Target, an antitoxin from Nonomuraea glycinis: MAMDIIALQEAREKLGVLVAQVHHAHKPVTITRHGRPEAVLLSADDYAHLQEELRRFQDEADRRVIREGIARIERGEPDPEGTVVVTARSREELEAKLANSLGLPRT

Starting antibody Fv: VH: EVQLQQSGTVLARPGTSVKMSCKASGYTFTVDIMHWVKQRPGQGLEWIGSILLEFDLANYKQKFKGKAKLTAVTSASTAYMEVNSLTNEDSAVYYCTRREGFISLAYWGQGTLVTVSA VL: DIQMTQTTSSLSASLGDRVTIGCRASQDVRNRLNWYQQKPDGAVRLLIYYASNLQSGVPSRFSGSGSGTHFSLTISNLEQEDIGTYFCHQFYSYPYTFGSGTKLEIK

Predicted structure:
């Protein structure tokens, strides 16, 4: 629910405990530096599972673009959105949403 | 407080469609993925599919492709499910359930009862 | 598809008893298994996530164990409010599936 927050100096001193905590409890920890959130420690299993879930949605987004492209060709319509944008809409957009959800800036 | 509010009971005729809603409130820690689950009377739970609300993207169990349609209005944090060509086999309680952080199917709506009868 | 088997379909026990409900997956699901309680009125809540983690607000008399293909839910000091049906659920691979349920009654 709420993310745990810890300053970098304290995280360095407690790293082993924090790794065990995120691994077993599945609750991320935000690491701050001078009061600013700069990193997130999370379970490797949680990261992998979320990437697998997002991959399923990316696959559906790709299939949708292909189906719409074929339908436009069959109707003889031009593509009003221009070129294929699947990659711009896919991984980068989903990754930006994840970073935002974790309270991380996206540059 | 209630995290998911589902629309009310539906009485429907065979061959028609029903569209039900699931409104989410509160903050999600990660991405907002909702799942839909079917339960026929006296039966177990069956996963229908999931929707990523932010992008209105859905995945379905194979038997529900073409039968159920999941959509979302992202600005309203509301997911919808439409079940078409209703038969008696579609009479069930339909649950929506929401991810919390990295926990799938963490919060459950109260269910929407759909009864299909001639 | 991964089949989830709960061989006990119903179970009768007395107040204060320790009850164990089993769940078997047809293939390795690692720790990606949750336990749910469905009350007689139909309300469903999460009890245990990632096989062994207790959900916030769930009494500590509930516990989960197992990994891979064999899992169990244990309820210690059974109380009247524990009446309901208990489901295991795998989220390892698509499609997600549930066990058939174990109905718990108090004698």

The site is largely helical, spanning H24, A25 and much of D45 to A61, with loop residues such as H26, P28 and L42 alongside. Antibody positions carry H: (heavy) or L: (light) and are numbered sequentially along each chain; target residues have no prefix. Every structure and binding verdict here comes from computation, not measurement.

Compared with the starting design, do L to N at position H:52 and F to Q at L:91 improve binding? No, predicted binding declines sharply. H:L52 lay against F57, while L:F91 met H49 with both its ring and a backbone hydrogen bond. The mutant cannot be placed reliably, perhaps because polar amides replace those nonpolar surfaces poorly.

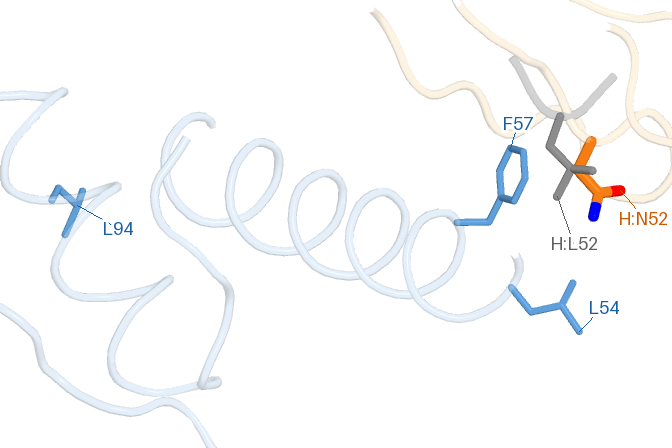
L to N at H:52 beside L54 and F57, with the old side chain gray, the new one orange and target residues blue. Only one of the repeated predictions is pictured each time, with dashes for its possible hydrogen bonds; the text goes by what most predictions agree on, which may be fewer bonds.

What follows from N to Y at position H:59 and Y to T at L:96? Predicted binding weakens. H:N59 rested on F57, which tyrosine only grazes, and threonine seems too short to keep L:Y96's hydrogen bond to E53. L:Y94 picks up E53, but bonds to E52 and H49 disappear.

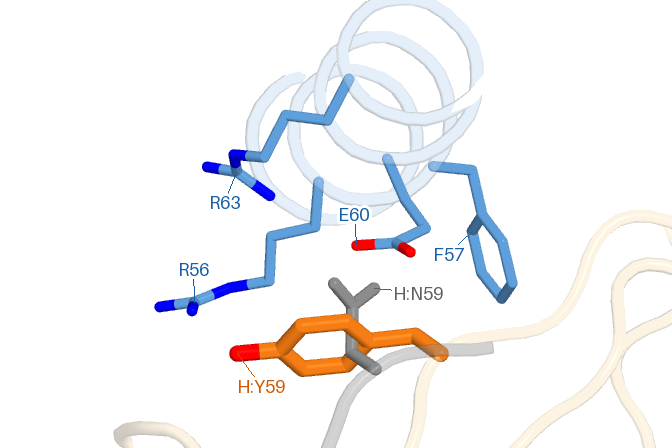
N to Y at H:59, with R56, F57 and E60.

Do D to Y at position H:56 and A to K at H:58 make a better, worse or equivalent binder? Worse, as modelled. H:D56 bonded to R64 through its backbone, and H:A58 skimmed F57 and E60. Both replacements are bulkier, but without a dependable pose the cause is unclear.

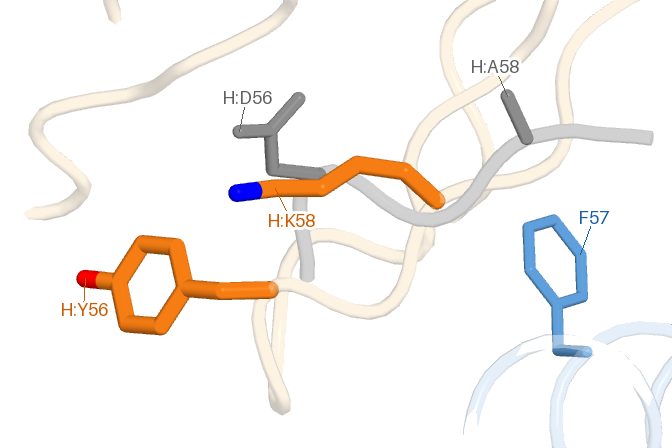
D to Y at H:56 and A to K at H:58, near F57.

Does binding improve with F to D at position H:55, N to H at L:53, F to H at L:91 and Y to K at L:96? No, it is predicted to decline. H:F55 had no lasting contact, but the light-chain residues bonded to H24, H49 and E53. Lysine might seem suited to E53, yet no trustworthy complex emerges.

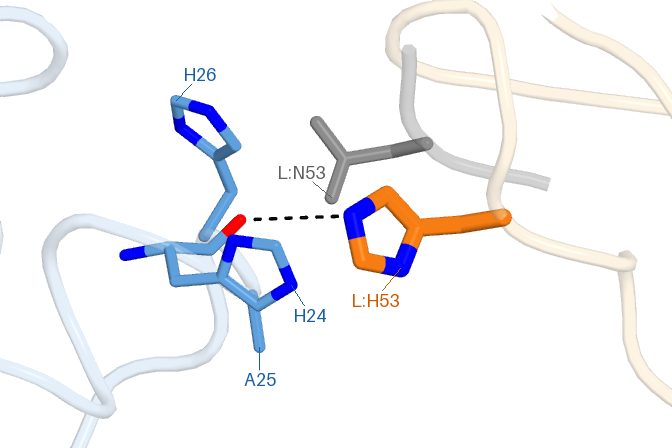
N to H at L:53, with H24, A25 and H26.

What consequence do F to E at position H:102 and S to V at H:104 have? Computed binding becomes much weaker. H:F102, in CDR-H3, nestled among P28, L42, D46 and L50; H:S104 only brushed H49 and E53. The new pose is uncertain, but glutamate would bring charge into a mostly nonpolar patch, beside acidic D46.

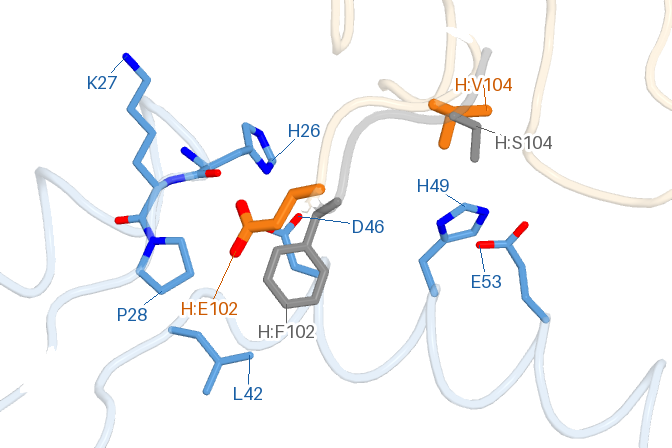
F to E at H:102 and S to V at H:104, overlaid on the earlier pose near P28, L42, D46 and H49.

How do L to M at position H:53 and Y to N at L:92 rate? They make a better predicted binder, which becomes the working design. H:53 stays clear of the target, and L:92 trades a faint touch on R56 for one on H49. H:L52 gains L54 while L:R32 loses its salt bridge to E52, so the contacts hardly explain the gain.

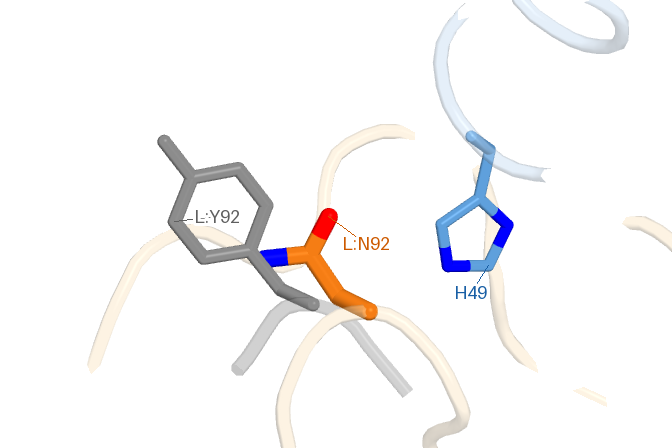
Y to N at L:92, beside H49.

Do I to Y at position H:51 and L to D at H:52 improve on the working design? No, modelled binding falls steeply, with no settled pose. H:I51 only grazed F57, but H:L52 covered L54 and F57. Burying aspartate there is probably costly, consistent with the earlier asparagine mutant.

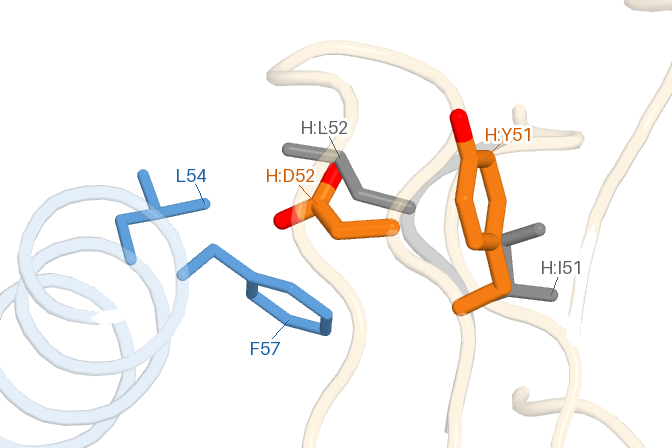
I to Y at H:51 and L to D at H:52, overlaid on the earlier pose beside L54 and F57.

What results from F to Y at position H:102, Y to D at L:50, N to S at L:53 and Y to P at L:94? Much weaker predicted binding. These residues met the P28 patch, H26, H24 and R56, respectively. Tyrosine's hydroxyl may fit the patch badly, but an unresolved pose and simultaneous edits prevent assigning blame.

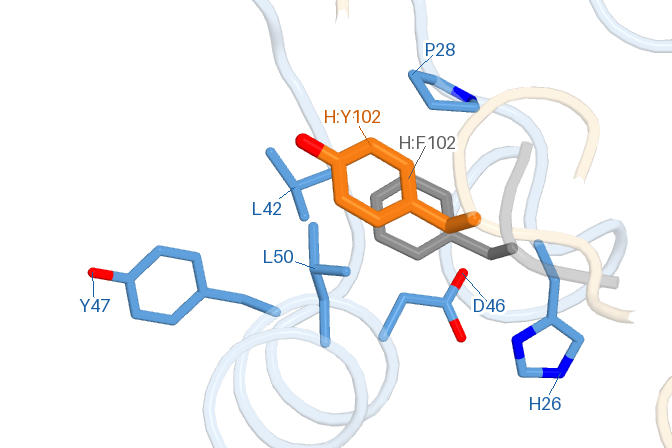
F to Y at H:102, among P28, L42, D46 and L50.

Better, worse or equivalent: F to H at position H:29, E to V at H:100, F to K at H:102 and N to H at L:53? Far worse, by prediction, and the binder finds no clear placement. The original residues touched M3 and P28, M1, the P28 patch and H24, respectively. Lysine at H:102, like glutamate, plausibly pays for burying a charge.

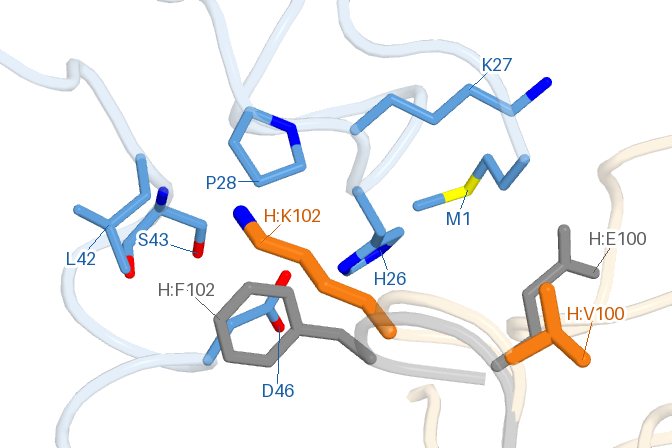
E to V at H:100 and F to K at H:102, overlaid on the earlier pose near M1, P28, L42 and D46.

Is binding improved by Y to F at position L:49 and F to T at L:91? No, computed binding declines. Framework position L:49 remains peripheral, but threonine loses L:F91's packing and backbone bond with H49, suggesting that the ring matters. L:N31 also releases H26, and new bonds to D45 and D46 do not compensate.

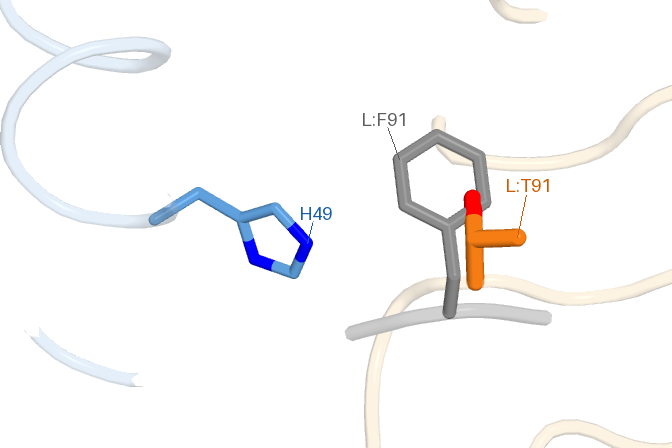
F to T at L:91, beside H49.

What do T to I at position H:30 and S to D at L:52 do? Predicted binding strengthens, and this mutant becomes the working design. Neither original residue had a steady contact, and L:D52 still has none. H:I30 just reaches P28 and L50, possibly extending the nonpolar cover, though its contribution is not isolated.

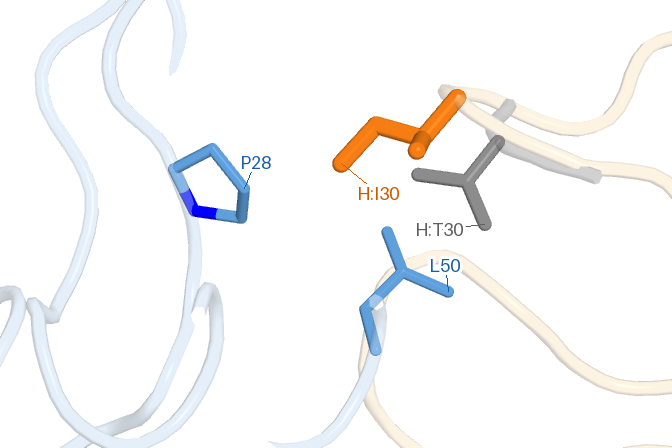
T to I at H:30, with P28 and L50.

How should R to F at position H:99 and Y to L at L:50 be judged? As a far worse binder in the model. Leucine keeps L:Y50's contact with H26, but phenylalanine cannot reproduce H:R99's salt bridge to E53, the likelier problem. H:F102 also slips from P28 and D46, and new polar contacts elsewhere fall short.

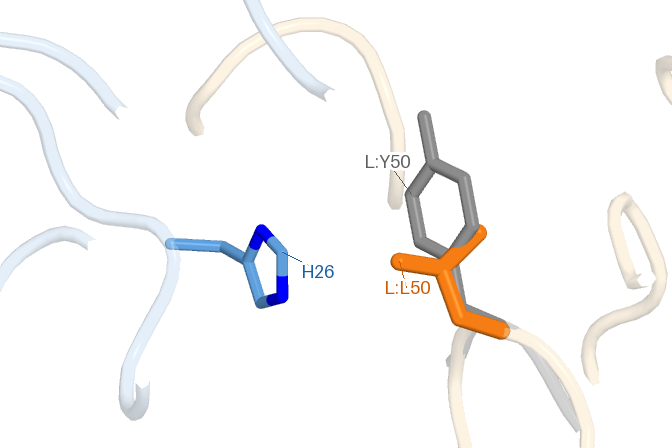
Y to L at L:50 beside H26, with the earlier binder overlaid on the new pose.

Does binding improve with F to H at position H:29, R to T at L:30, N to P at L:92 and Y to K at L:94? No, it is expected to decline. H:29 leaves P28 and V40 for M3, and L:30 loses a salt bridge to D45. Proline may distort CDR-L3, since the backbone bonds from L:91 and L:92 to H49 both vanish. Lysine only skims R56, a like charge, where tyrosine lay against it.

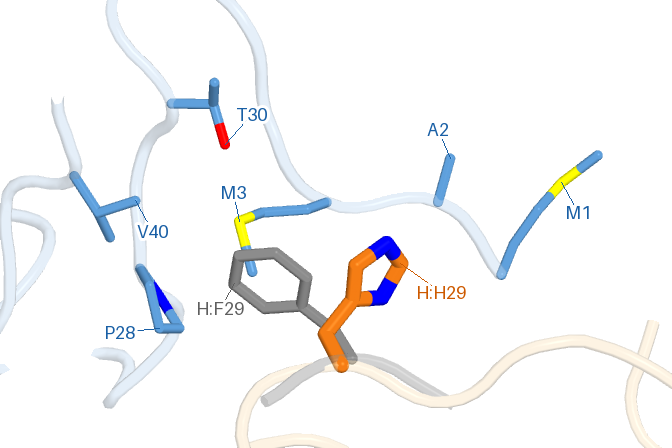
F to H at H:29, with M3, P28 and V40.

What is the effect of N to D at position L:53 and Y to F at L:94? Modelled binding weakens. Phenylalanine keeps the R56 contact, whereas aspartate loses L:N53's hydrogen bond to the H24 backbone. Asparagine can donate to a carbonyl and aspartate cannot, which may explain the drop.

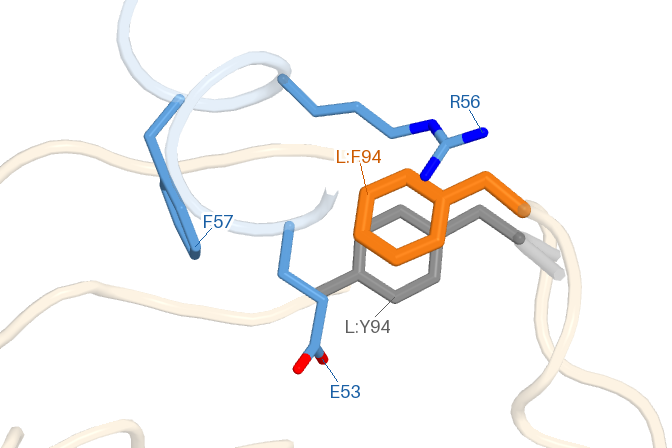
Y to F at L:94, with E53, R56 and F57.

Are I to T at position H:30 and Y to L at L:49 better, worse or equivalent? Worse, as predicted. Restoring threonine removes the light touch on P28 and L50, and leucine gives up that on A25 and K27. H:N59 also loses F57 and L:R30 loses D45, despite gains at L54, E52 and E53. The result fits a modest role for H:I30.

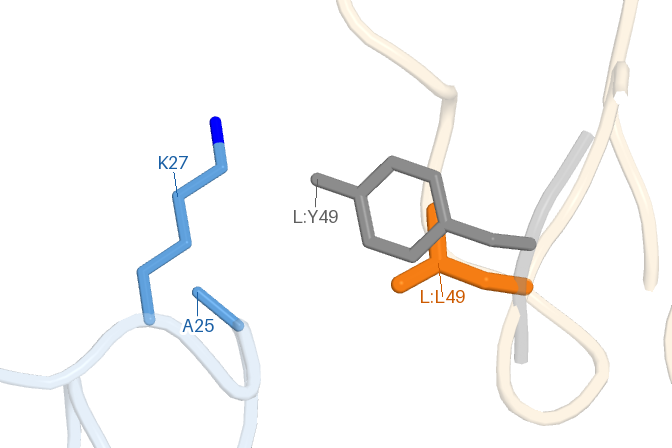
Y to L at L:49, near A25 and K27.

Do F to L at position H:55 and N to D at L:31 improve binding? No, predicted binding is on a par, so the working design stays. H:55 makes no steady contact either way. Aspartate preserves the hydrogen bond to H26, and its closeness to negative D45 brings no evident net penalty.

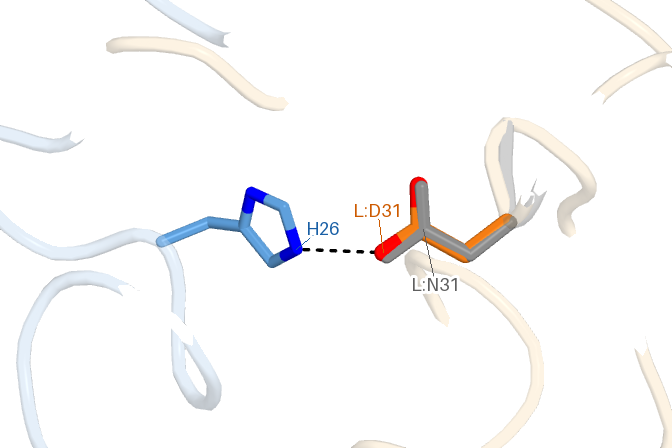
N to D at L:31 beside H26, with the earlier binder overlaid on the new pose.

What comes of D to Y at position H:56 and Y to T at L:50? Computed binding becomes weaker. H:56 is now off the target with either residue. Threonine still meets H26, though presumably with less surface than a ring, and L:N31 loses its bond there while L:Y49 gains one to A25.

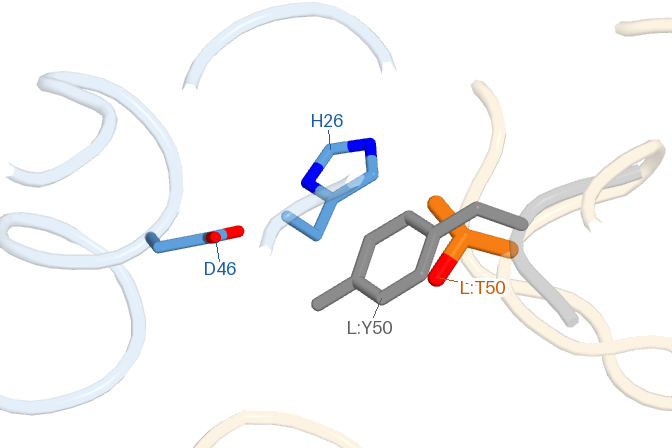
Y to T at L:50, with H26 and D46.

How do F to K at position H:29, F to M at H:102, V to I at L:29 and Y to F at L:94 rate? They give a better predicted binder and are carried forward. H:K29 exchanges P28 and V40 for a hydrogen bond to the D4 backbone. Flexible, nonpolar H:M102 keeps the whole P28 patch, while L:29 remains out of contact. L:F94 adds E53 and F57 to R56, and H:I30, H:S50 and L:Y50 settle against P28, F57 and D46, respectively. No single edit can take the credit, especially as L:F94 also appeared in a weaker mutant.

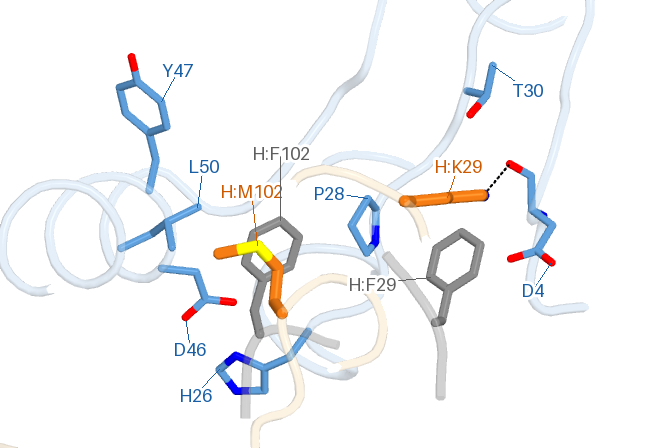
F to K at H:29 and F to M at H:102, with D4, P28, D46 and L50.

This mutant is the best overall, predicted to bind far better than the start, although its modelled interface is only moderately certain.

Final design: VH: EVQLQQSGTVLARPGTSVKMSCKASGYTKIVDIMHWVKQRPGQGLEWIGSILMEFDLANYKQKFKGKAKLTAVTSASTAYMEVNSLTNEDSAVYYCTRREGMISLAYWGQGTLVTVSA VL: DIQMTQTTSSLSASLGDRVTIGCRASQDIRNRLNWYQQKPDGAVRLLIYYADNLQSGVPSRFSGSGSGTHFSLTISNLEQEDIGTYFCHQFNSFPYTFGSGTKLEIK

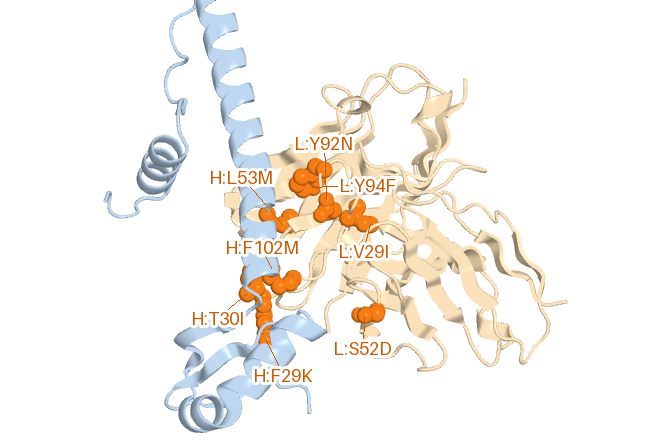
The final complex, target pale blue and binder pale orange, with side chains that differ from the start as orange spheres.

With the caution that edits always came in groups, the predictions favor nonpolar cover on two patches: methionine or phenylalanine at H:102, with isoleucine at H:30, for the surface around P28, L42 and L50; and leucine at H:52 for L54 and F57. They favor rings at L:91 against H49, L:50 against H26 and L:94 against R56. Polar partners complete the interface: H:R99 and L:Y96 for E53, L:R30 and L:R32 for D45, L:N53 for the H24 backbone, and asparagine or aspartate at L:31 for H26. They disfavor charge at H:102, small polar residues at H:52, proline at L:92, replacing L:F91, and giving up the bonds to E53 or H24.